Nanobody design against a MerR family regulator

The target was a MerR family transcriptional regulator from Commensalibacter.

Target sequence, possibly a single domain: MMTFEMFCLNLPEVTSAEIKIWIENQWLRPQEKDGNYLFQEIDEARVHLIIELRDDLGITEDAMSVVLNLLDQLYTTRRQMKYLCEVIATDHYPDTQQKLRHMMTQQVIVDL

Starting nanobody, numbered sequentially rather than by an antibody scheme: QWQLVESGGGLVQAGGSLRLSCTASGRPLILDAMGWYRQTAGNEREWVAYIYLAGRTSYADSVKGRFTISRDNAKNTVYLQMNSLKPEDTAVYYCAAFAPFDFYGDGGDFVESWGQGTPVTVSS

Predicted structure:
Amino acid sequence: MMTFEMFCLNLPEVTSAEIKIWIENQWLRPQEKDGNYLFQEIDEARVHLIIELRDDLGITEDAMSVVLNLLDQLYTTRRQMKYLCEVIATDHYPDTQQKLRHMMTQQVIVDL
Amino acid sequence: QWQLVESGGGLVQAGGSLRLSCTASGRPLILDAMGWYRQTAGNEREWVAYIYLAGRTSYADSVKGRFTISRDNAKNTVYLQMNSLKPEDTAVYYCAAFAPFDFYGDGGDFVESWGQGTPVTVSS
């Protein structure tokens, strides 16, 4: 767990003002304790993701919230499917397990 | 199901080089941040390097300038080029996929998936 000051020192590519804006936009959501932010490895990884989307992939500020939300929903769906497959694996129905694995490897993505 | 498989580990003399590979199956890597960790006996896994979606990289201080992480999305593979190896680099190296995309703060472990590990031994 890092304080805001230590976190900003570890990330010279961004300013403390930018980090505050990203928290305000809910692009970055560090834990709060006693009115102070505490940062973890996932917060650092999230900052690098936002930098990459903005600077290397050209995602505009107007689109950033949409892109981040879509990525978060995709990952949550992947986790929920993994959990569902684990629950079904305690079932004595190996045909169902094989069908689910096949369905999960087909990448059907609908872009909006 | 998503699987990560490491290769390229082995025995090498100090000052030598190795290249580790991590190949993913089950989904394309293009939407995943990837990394390498290493573990010595009796210790927790320690971070070595990350690579993000568009190729930005981050390294632990102990390996900066000696190790290079890269990705080839067409081959669904992440590499760790390890140069100027030292006996202190002896460890089991793990490929990792991690979730900067998860429900932030709700998604469980930071590392979503681990490979099986590939041992690296650097002799003096």
């Amino acid at each position: 767990m890092m304080t805001f000051e230590m976190f900003c020192l570890n990330l010279p590519e961004v300013t403390s003002a930018e980090i505050k804006i990203w928290i305000e936009n809910q692009w970055l959501r560090p834990q709060e304790k006693d009115g102070n932010y505490l940062f973890q490895e996932i917060d650092e990884a999230r900052v690098h993701l936002i930098i990459e989307l903005r600077d290397d992939l050209g995602i505009t500020e107007d689109a950033m919230s949409v892109v981040l939300n879509l990525l978060d929903q995709l990952y949550t769906t992947r986790r929920q499917m993994k959990y569902l497959c684990e629950v079904i694996a305690t079932d004595h129905y190996p045909d169902t397990q094989q069908k689910l694995r096949h369905m999960m490897t087909q990448q059907v993505i609908v872009d909006l | 199901q998503w699987q990560l498989v490491e290769s390229g580990g082995g025995l090498v003399q100090a000052g030598g080089s190795l290249r580790l590979s991590c190949t993913a199956s089950g989904r394309p890597l293009i939407l995943d941040a990837m990394g390498w960790y290493r573990q010595t006996a009796g210790n927790e896994r320690e971070w070595v390097a990350y690579i993000y979606l568009a190729g930005r990289t981050s390294y632990a201080d102990s390996v900066k300038g000696r190790f290079t992480i890269s990705r080839d999305n067409a081959k669904n593979t992440v590499y760790l080029q390890m140069n100027s190896l030292k006996p202190e680099d002896t460890a089991v190296y793990y490929c990792a996929a991690f979730a900067p995309f998860d429900f932030y703060g709700d998604g469980g472990d930071f590392v979503e998936s681990w490979g099986q590990g590939t041992p690296v031994t650097v002799s003096s």

All structures, and all verdicts on whether binding rose, fell or held, were computed rather than measured.

Round 1. The starting design, the first incumbent, received Pro28→Leu, Arg56→Glu and Phe103→His. In CDR2, Arg56 had contacted target Ile51 and Glu52 and formed a salt bridge with Asp56; the other two had little contact. The variant's predicted grip loosened. No reliable pose emerged, but a glutamate was plausibly repelled by this acidic patch.

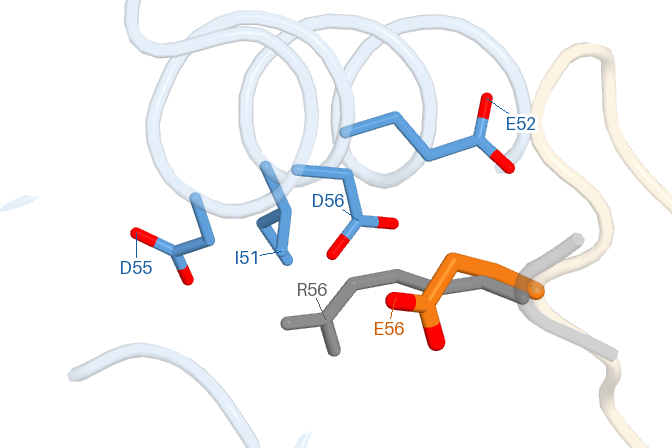
Arg56→Glu beside target Ile51, Glu52 and Asp56, with the old side chain gray, the new one orange and target residues blue. Dashes in these pictures mark polar contacts in a single prediction; the description keeps to bonds found in a majority of the models.

Round 2. Leu53→Thr changed a CDR2 residue that lay against target Leu49 and made a backbone hydrogen bond to Glu52. Bearing this mutation, the binder was predicted to bind less strongly. Its placement was uncertain, but the smaller, polar threonine probably covered target Leu49 poorly.

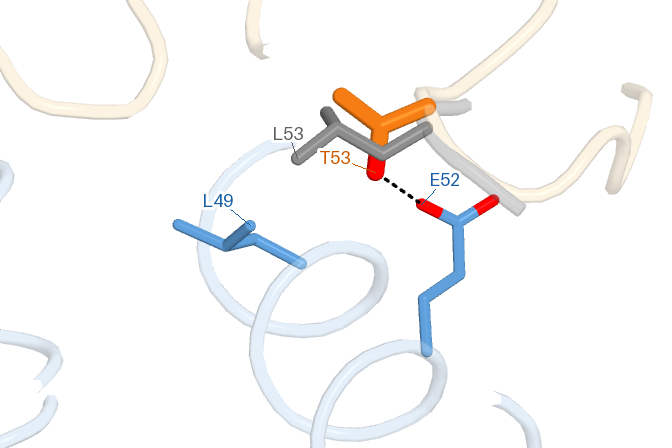
Leu53→Thr near target Leu49 and Glu52.

Round 3. Phe98→Met replaced a CDR3 ring resting on target Ala45. The variant was predicted to bind about as well, and was not kept. Methionine found no lasting contact, suggesting that the ring contributed little.

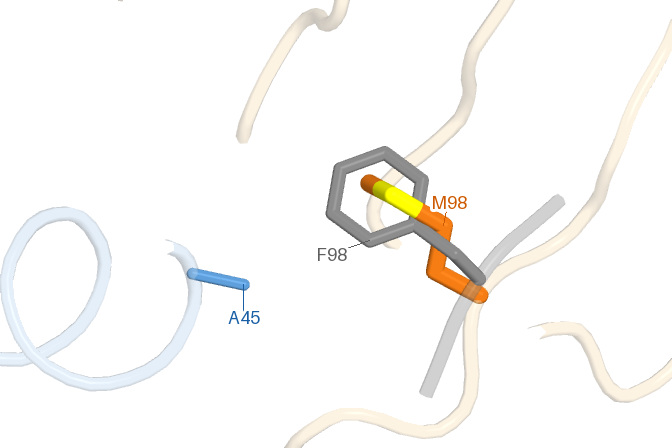
Phe98→Met near target Ala45.

Round 4. Ser58→Tyr in CDR2 came with Pro100→Val and Asp102→Gly in CDR3. Ser58 had no stable partner, Pro100 contacted target Ala45 and Arg46, and Asp102 touched target Tyr75 and paired with Arg79. With these in place, the binder outperformed the incumbent in the predictions and replaced it. Tyr58 reached target His48, Val100 retained proline's contacts, and Gly102 gave up the salt bridge. Added packing or a freer loop may have helped, but no mutation was isolated.

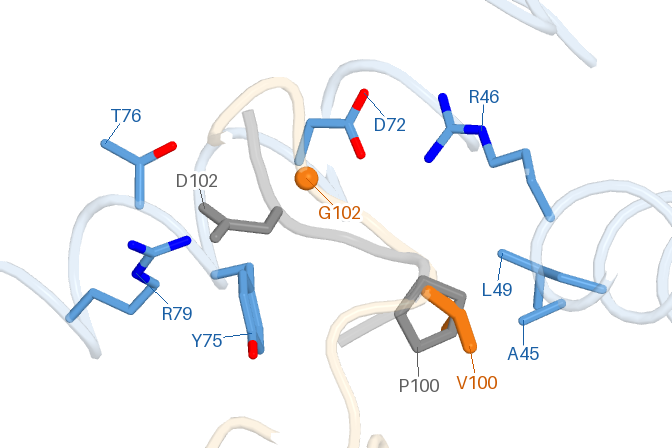
Pro100→Val and Asp102→Gly with target Ala45, Arg46, Tyr75 and Arg79.

Round 5. Pro28→Ser, Phe101→Asn and Phe110→Leu were combined. Pro28 lacked a regular contact; in CDR3, Phe101 lay against target Leu49, Leu71 and Tyr75, and Phe110 against target Glu41, Ile42 and Ala45. Relative to the incumbent, which stayed, the modelled interaction was neither stronger nor weaker. Ser28 grazed target Arg78, Asn101 met target Asp72 and Tyr75, and Leu110 let go of target Ala45. Neither ring appeared essential.

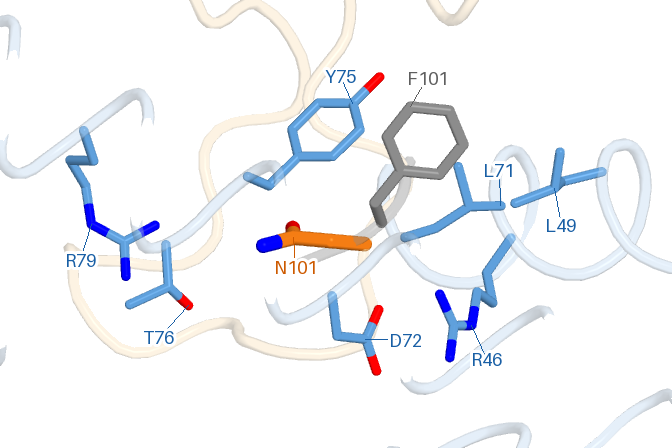
Phe101→Asn among target Leu49, Leu71, Asp72 and Tyr75.

Round 6. Glu112→Asp shortened a CDR3 side chain hydrogen-bonded to target Tyr75. The computed grip loosened. Asp112 formed a salt bridge with target Lys82 instead, while binder Tyr52 and Val100 left target Ala45. The new pairing may have shifted the binder at the expense of packing.

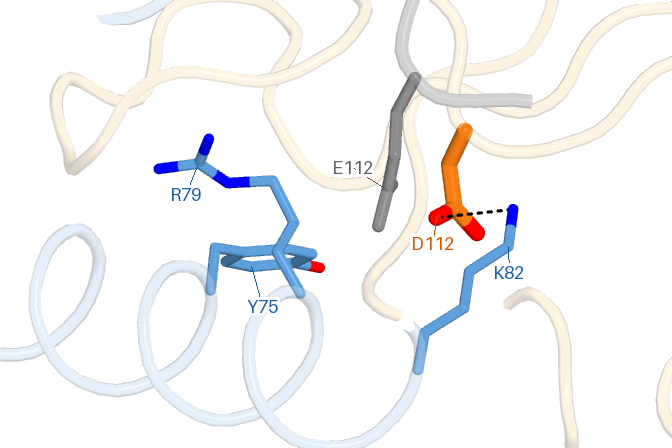
Glu112→Asp with target Tyr75, Arg79 and Lys82.

Round 7. Ala54→Leu and Tyr58→Asn accompanied Glu112→Asp. Ala54 had touched target Glu52 and Leu57, Tyr58 target His48, and Glu112 target Tyr75. Bearing all three, the binder was expected to bind less strongly. Leu54 kept alanine's partners, Asn58 only brushed the surface, and Asp112 paired with target Arg79. Since Asp112 had been unfavorable alone, it may explain this result too.

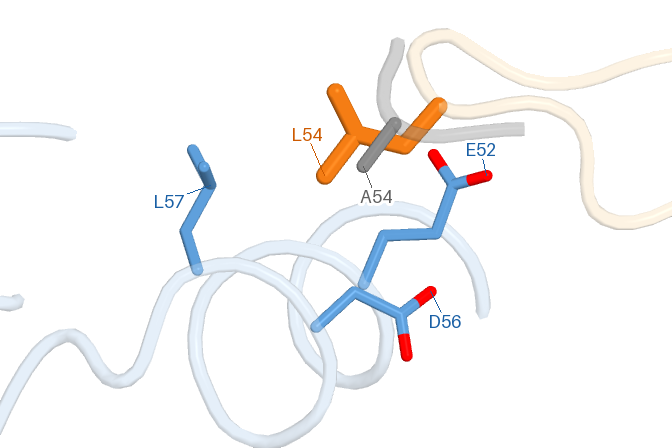
Ala54→Leu beside target Glu52, Asp56 and Leu57.

Round 8. The mutations were Tyr58→Asn, Val100→Pro and Phe110→Ile. Tyr58 had rested on target His48, Val100 had contacted target Ala45 and Arg46, and Phe110 had covered target Glu41, Ile42 and Ala45. The variant was predicted to bind far worse. Asn58 and Ile110 largely lost contact, and Pro100 lay on target Tyr75 instead. Losing several contacts along one target helix was the likely cause.

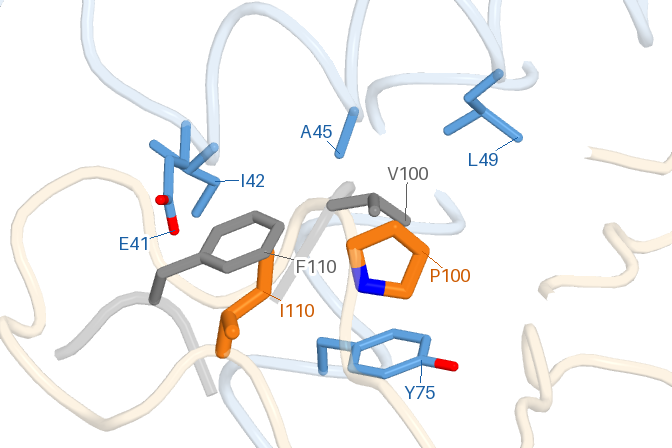
Val100→Pro and Phe110→Ile with target Glu41, Ile42, Ala45 and Tyr75.

Round 9. Tyr52→Lys, Leu53→Tyr and Phe103→Asn came together. Tyr52 had nestled among target Ala45, His48 and Leu49, Leu53 had contacted target Leu49 and Glu52, and Phe103 target Arg29. With these in place, the binder fell far below the incumbent in predicted binding. No dependable pose was available to explain this, though added charge and bulk may have disrupted CDR2's largely nonpolar packing.

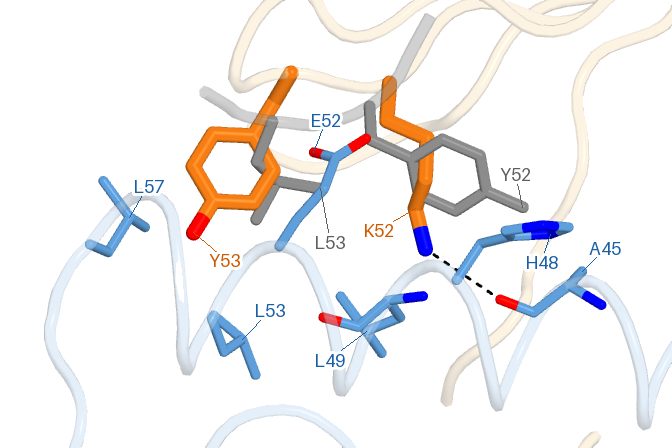
Tyr52→Lys and Leu53→Tyr near target Ala45, His48, Leu49 and Glu52.

Round 10. Ala99→Asn altered a CDR3 residue touching target Tyr75. Relative to the incumbent, the computed interaction was about equally strong, and the mutation was set aside. Asn99 lay against target Ile42, apparently trading one modest contact for another.

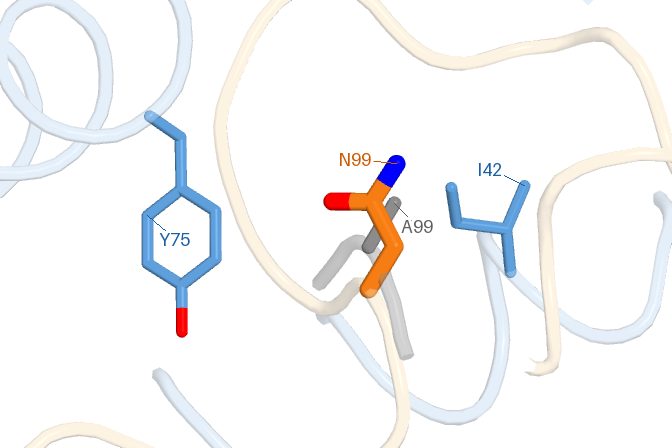
Ala99→Asn with target Ile42 and Tyr75.

Round 11. Phe98→Leu joined Ala99→Asn and Phe101→Asn. Phe98 had touched target Ala45, Ala99 target Tyr75, and Phe101 target Leu49, Leu71 and Tyr75. The predicted grip tightened, and this variant became the incumbent. Leu98 made little contact, but Asn99 hydrogen-bonded to target Arg79 and Asn101 to the backbone of target Asp72. Binder Leu31 and Val100 also engaged target Tyr75. Amides may suit this polar helix face, although neither asparagine had brought a gain in its earlier setting.

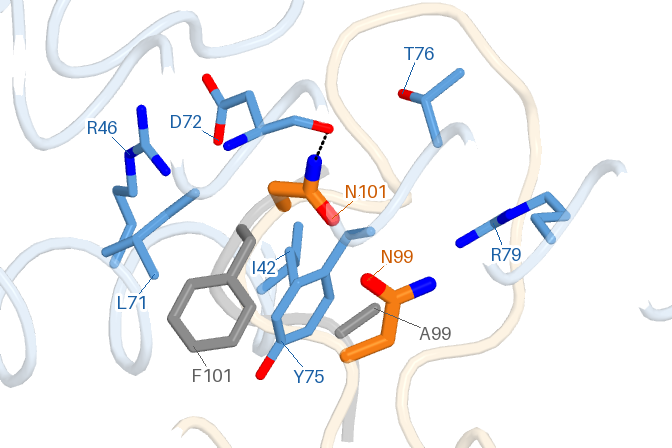
Phe101→Asn and Ala99→Asn near target Asp72, Tyr75 and Arg79.

Round 12. Phe110→Leu, now alone, replaced the ring over target Glu41, Ile42 and Ala45. Bearing it, the binder was predicted to bind far more strongly and became the incumbent. Leu110 kept only target Glu41. Elsewhere, Tyr58 gained a hydrogen bond to target Glu13, Gly102 a backbone bond to target Asp72, and Tyr104 contact with target Gln31. The smaller residue perhaps let the loops settle. Round 5 had included it without benefit, so the gain seemed to depend on context.

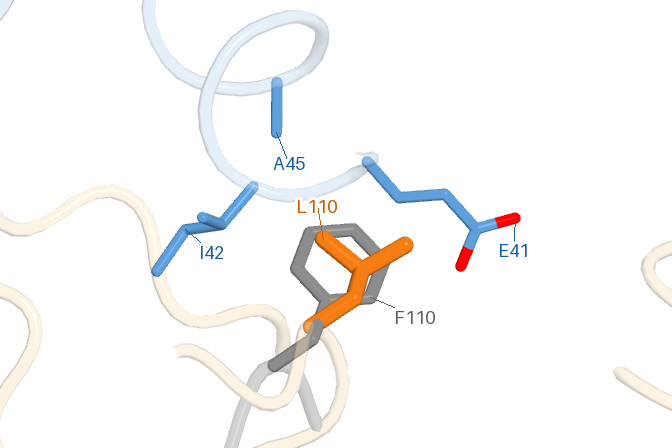
Phe110→Leu beside target Glu41, Ile42 and Ala45.

Round 13. Arg56→Gly removed a side chain that formed salt bridges with target Glu13 and Asp56 and lay along Ile51 and Glu52. The variant bound worse in the model. Gly56 retained only the backbone bond to target Glu52, and Tyr58 lost its bond to target Glu13. As in round 1, the acidic patch appeared to prefer a positive partner.

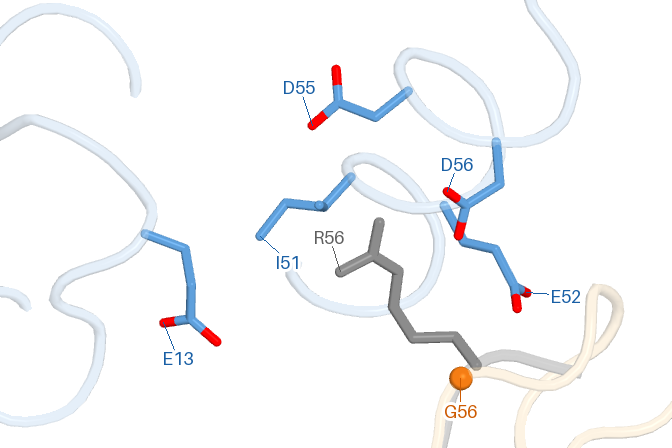
Arg56→Gly with target Glu13, Ile51, Glu52 and Asp56.

Round 14. Gly55→Tyr, Tyr58→His and Tyr104→Phe were combined. Gly55 had made a backbone bond to target Glu52, Tyr58 had contacted target Glu13 and His48, and Tyr104 had hydrogen-bonded to target Asp43 while touching Gln31 and Ile42. With these in place, the binder was predicted to underperform the incumbent by a wide margin. Tyr55 kept the backbone bond and His58 kept only target His48, while Phe104 left its site and Arg56 lost its bridge to target Asp56. The two deleted hydroxyls may have been anchors, but neither was tested alone.

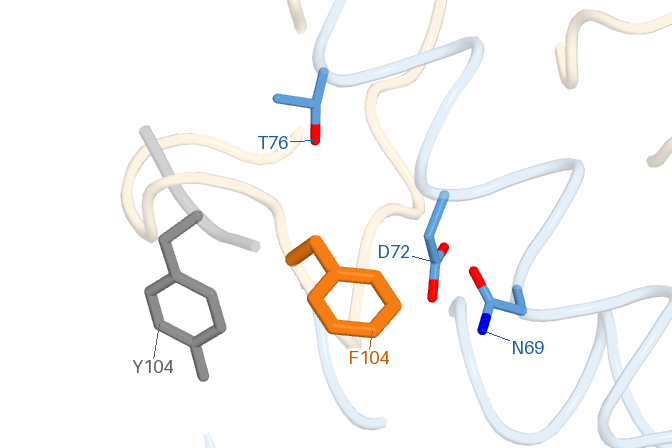
Tyr104→Phe near target Asn69, Asp72 and Thr76, with the old binder overlaid on the new pose.

Round 15. Leu110→Tyr changed the residue resting on target Glu41. Relative to the incumbent, it made the predicted interaction far weaker. Tyr110 also reached target Ile42 and Ala45, as phenylalanine had, but Tyr104 lost target Gln31 and Asp43. A ring here probably hindered the seating of Tyr104.

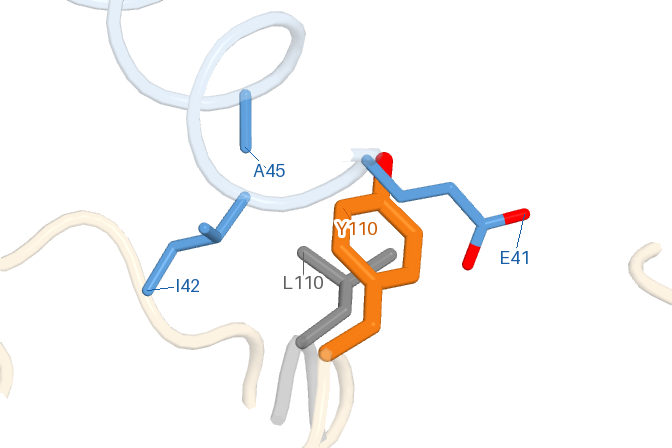
Leu110→Tyr beside target Glu41, Ile42 and Ala45.

Round 16. Asp32→Ala changed the CDR1 residue salt-bridged to target Arg78. The modelled grip loosened sharply. Ala32 merely grazed target Tyr75, and with no other contacts lost, the missing charge pair was the likely cause.

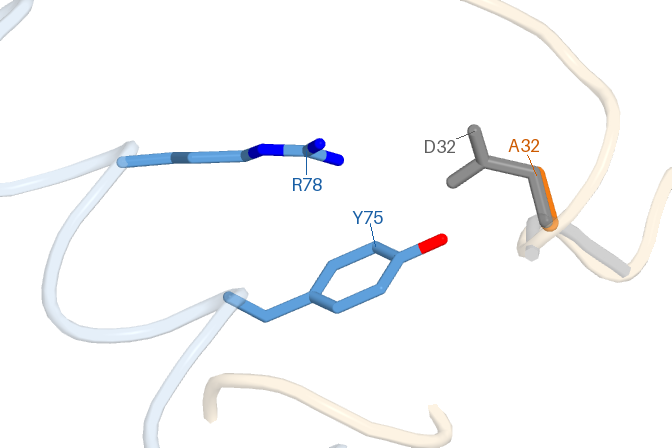
Asp32→Ala with target Tyr75 and Arg78.

Round 17. CDR2 received Gly55→Arg, Arg56→His and Tyr58→Ser. Gly55 had bonded to target Glu52, Arg56 had bridged target Glu13 and Asp56, and Tyr58 had contacted target Glu13 and His48. Bearing these mutations, the binder was predicted to bind less strongly. Arg55 took over the bridge to target Asp56, His56 hydrogen-bonded to target His48, and Ser58 made little contact. None engaged target Glu13, suggesting that the relocated charge was an incomplete replacement.

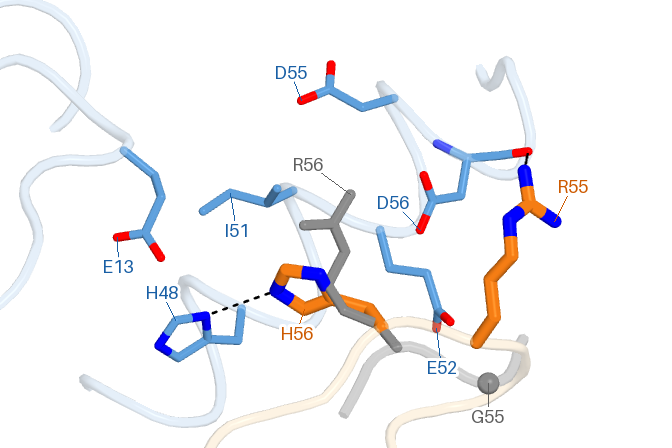
Arg56→His and Gly55→Arg with target Glu13, His48, Glu52 and Asp56.

The best design came from round 12 and was predicted to bind far better than the start, with a confidently modelled interface. It carried Ser58→Tyr, Phe98→Leu, Ala99→Asn, Pro100→Val, Phe101→Asn, Asp102→Gly and Phe110→Leu.

Final sequence: QWQLVESGGGLVQAGGSLRLSCTASGRPLILDAMGWYRQTAGNEREWVAYIYLAGRTYYADSVKGRFTISRDNAKNTVYLQMNSLKPEDTAVYYCAALNVNGFYGDGGDLVESWGQGTPVTVSS

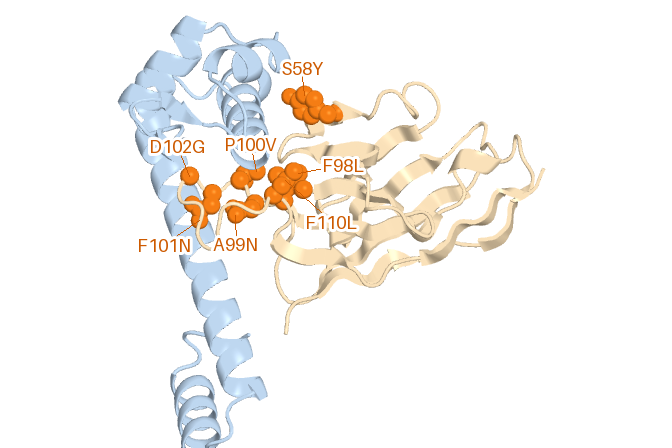
The final complex, with the target pale blue, the binder pale orange and side chains that differ from the start as orange spheres.

The predictions favored two charged anchors on the binder: Asp32 facing target Arg78, and Arg56 facing target Glu13 and Asp56. In CDR2 they favored aromatic or nonpolar packing by Tyr52, Leu53 and Tyr58 around target His48 and Leu49, with backbone bonds from binder positions 53 to 56 to target Glu52. The preferred CDR3 had Tyr104 bonded to target Asp43 and leucine at position 110, along with Asn99, Val100, Asn101 and Gly102, which were favored only in combinations. The predictions argued against removing either charged anchor, putting threonine at binder position 53, shortening binder Glu112, or returning an aromatic ring to position 110 in the remodelled loop.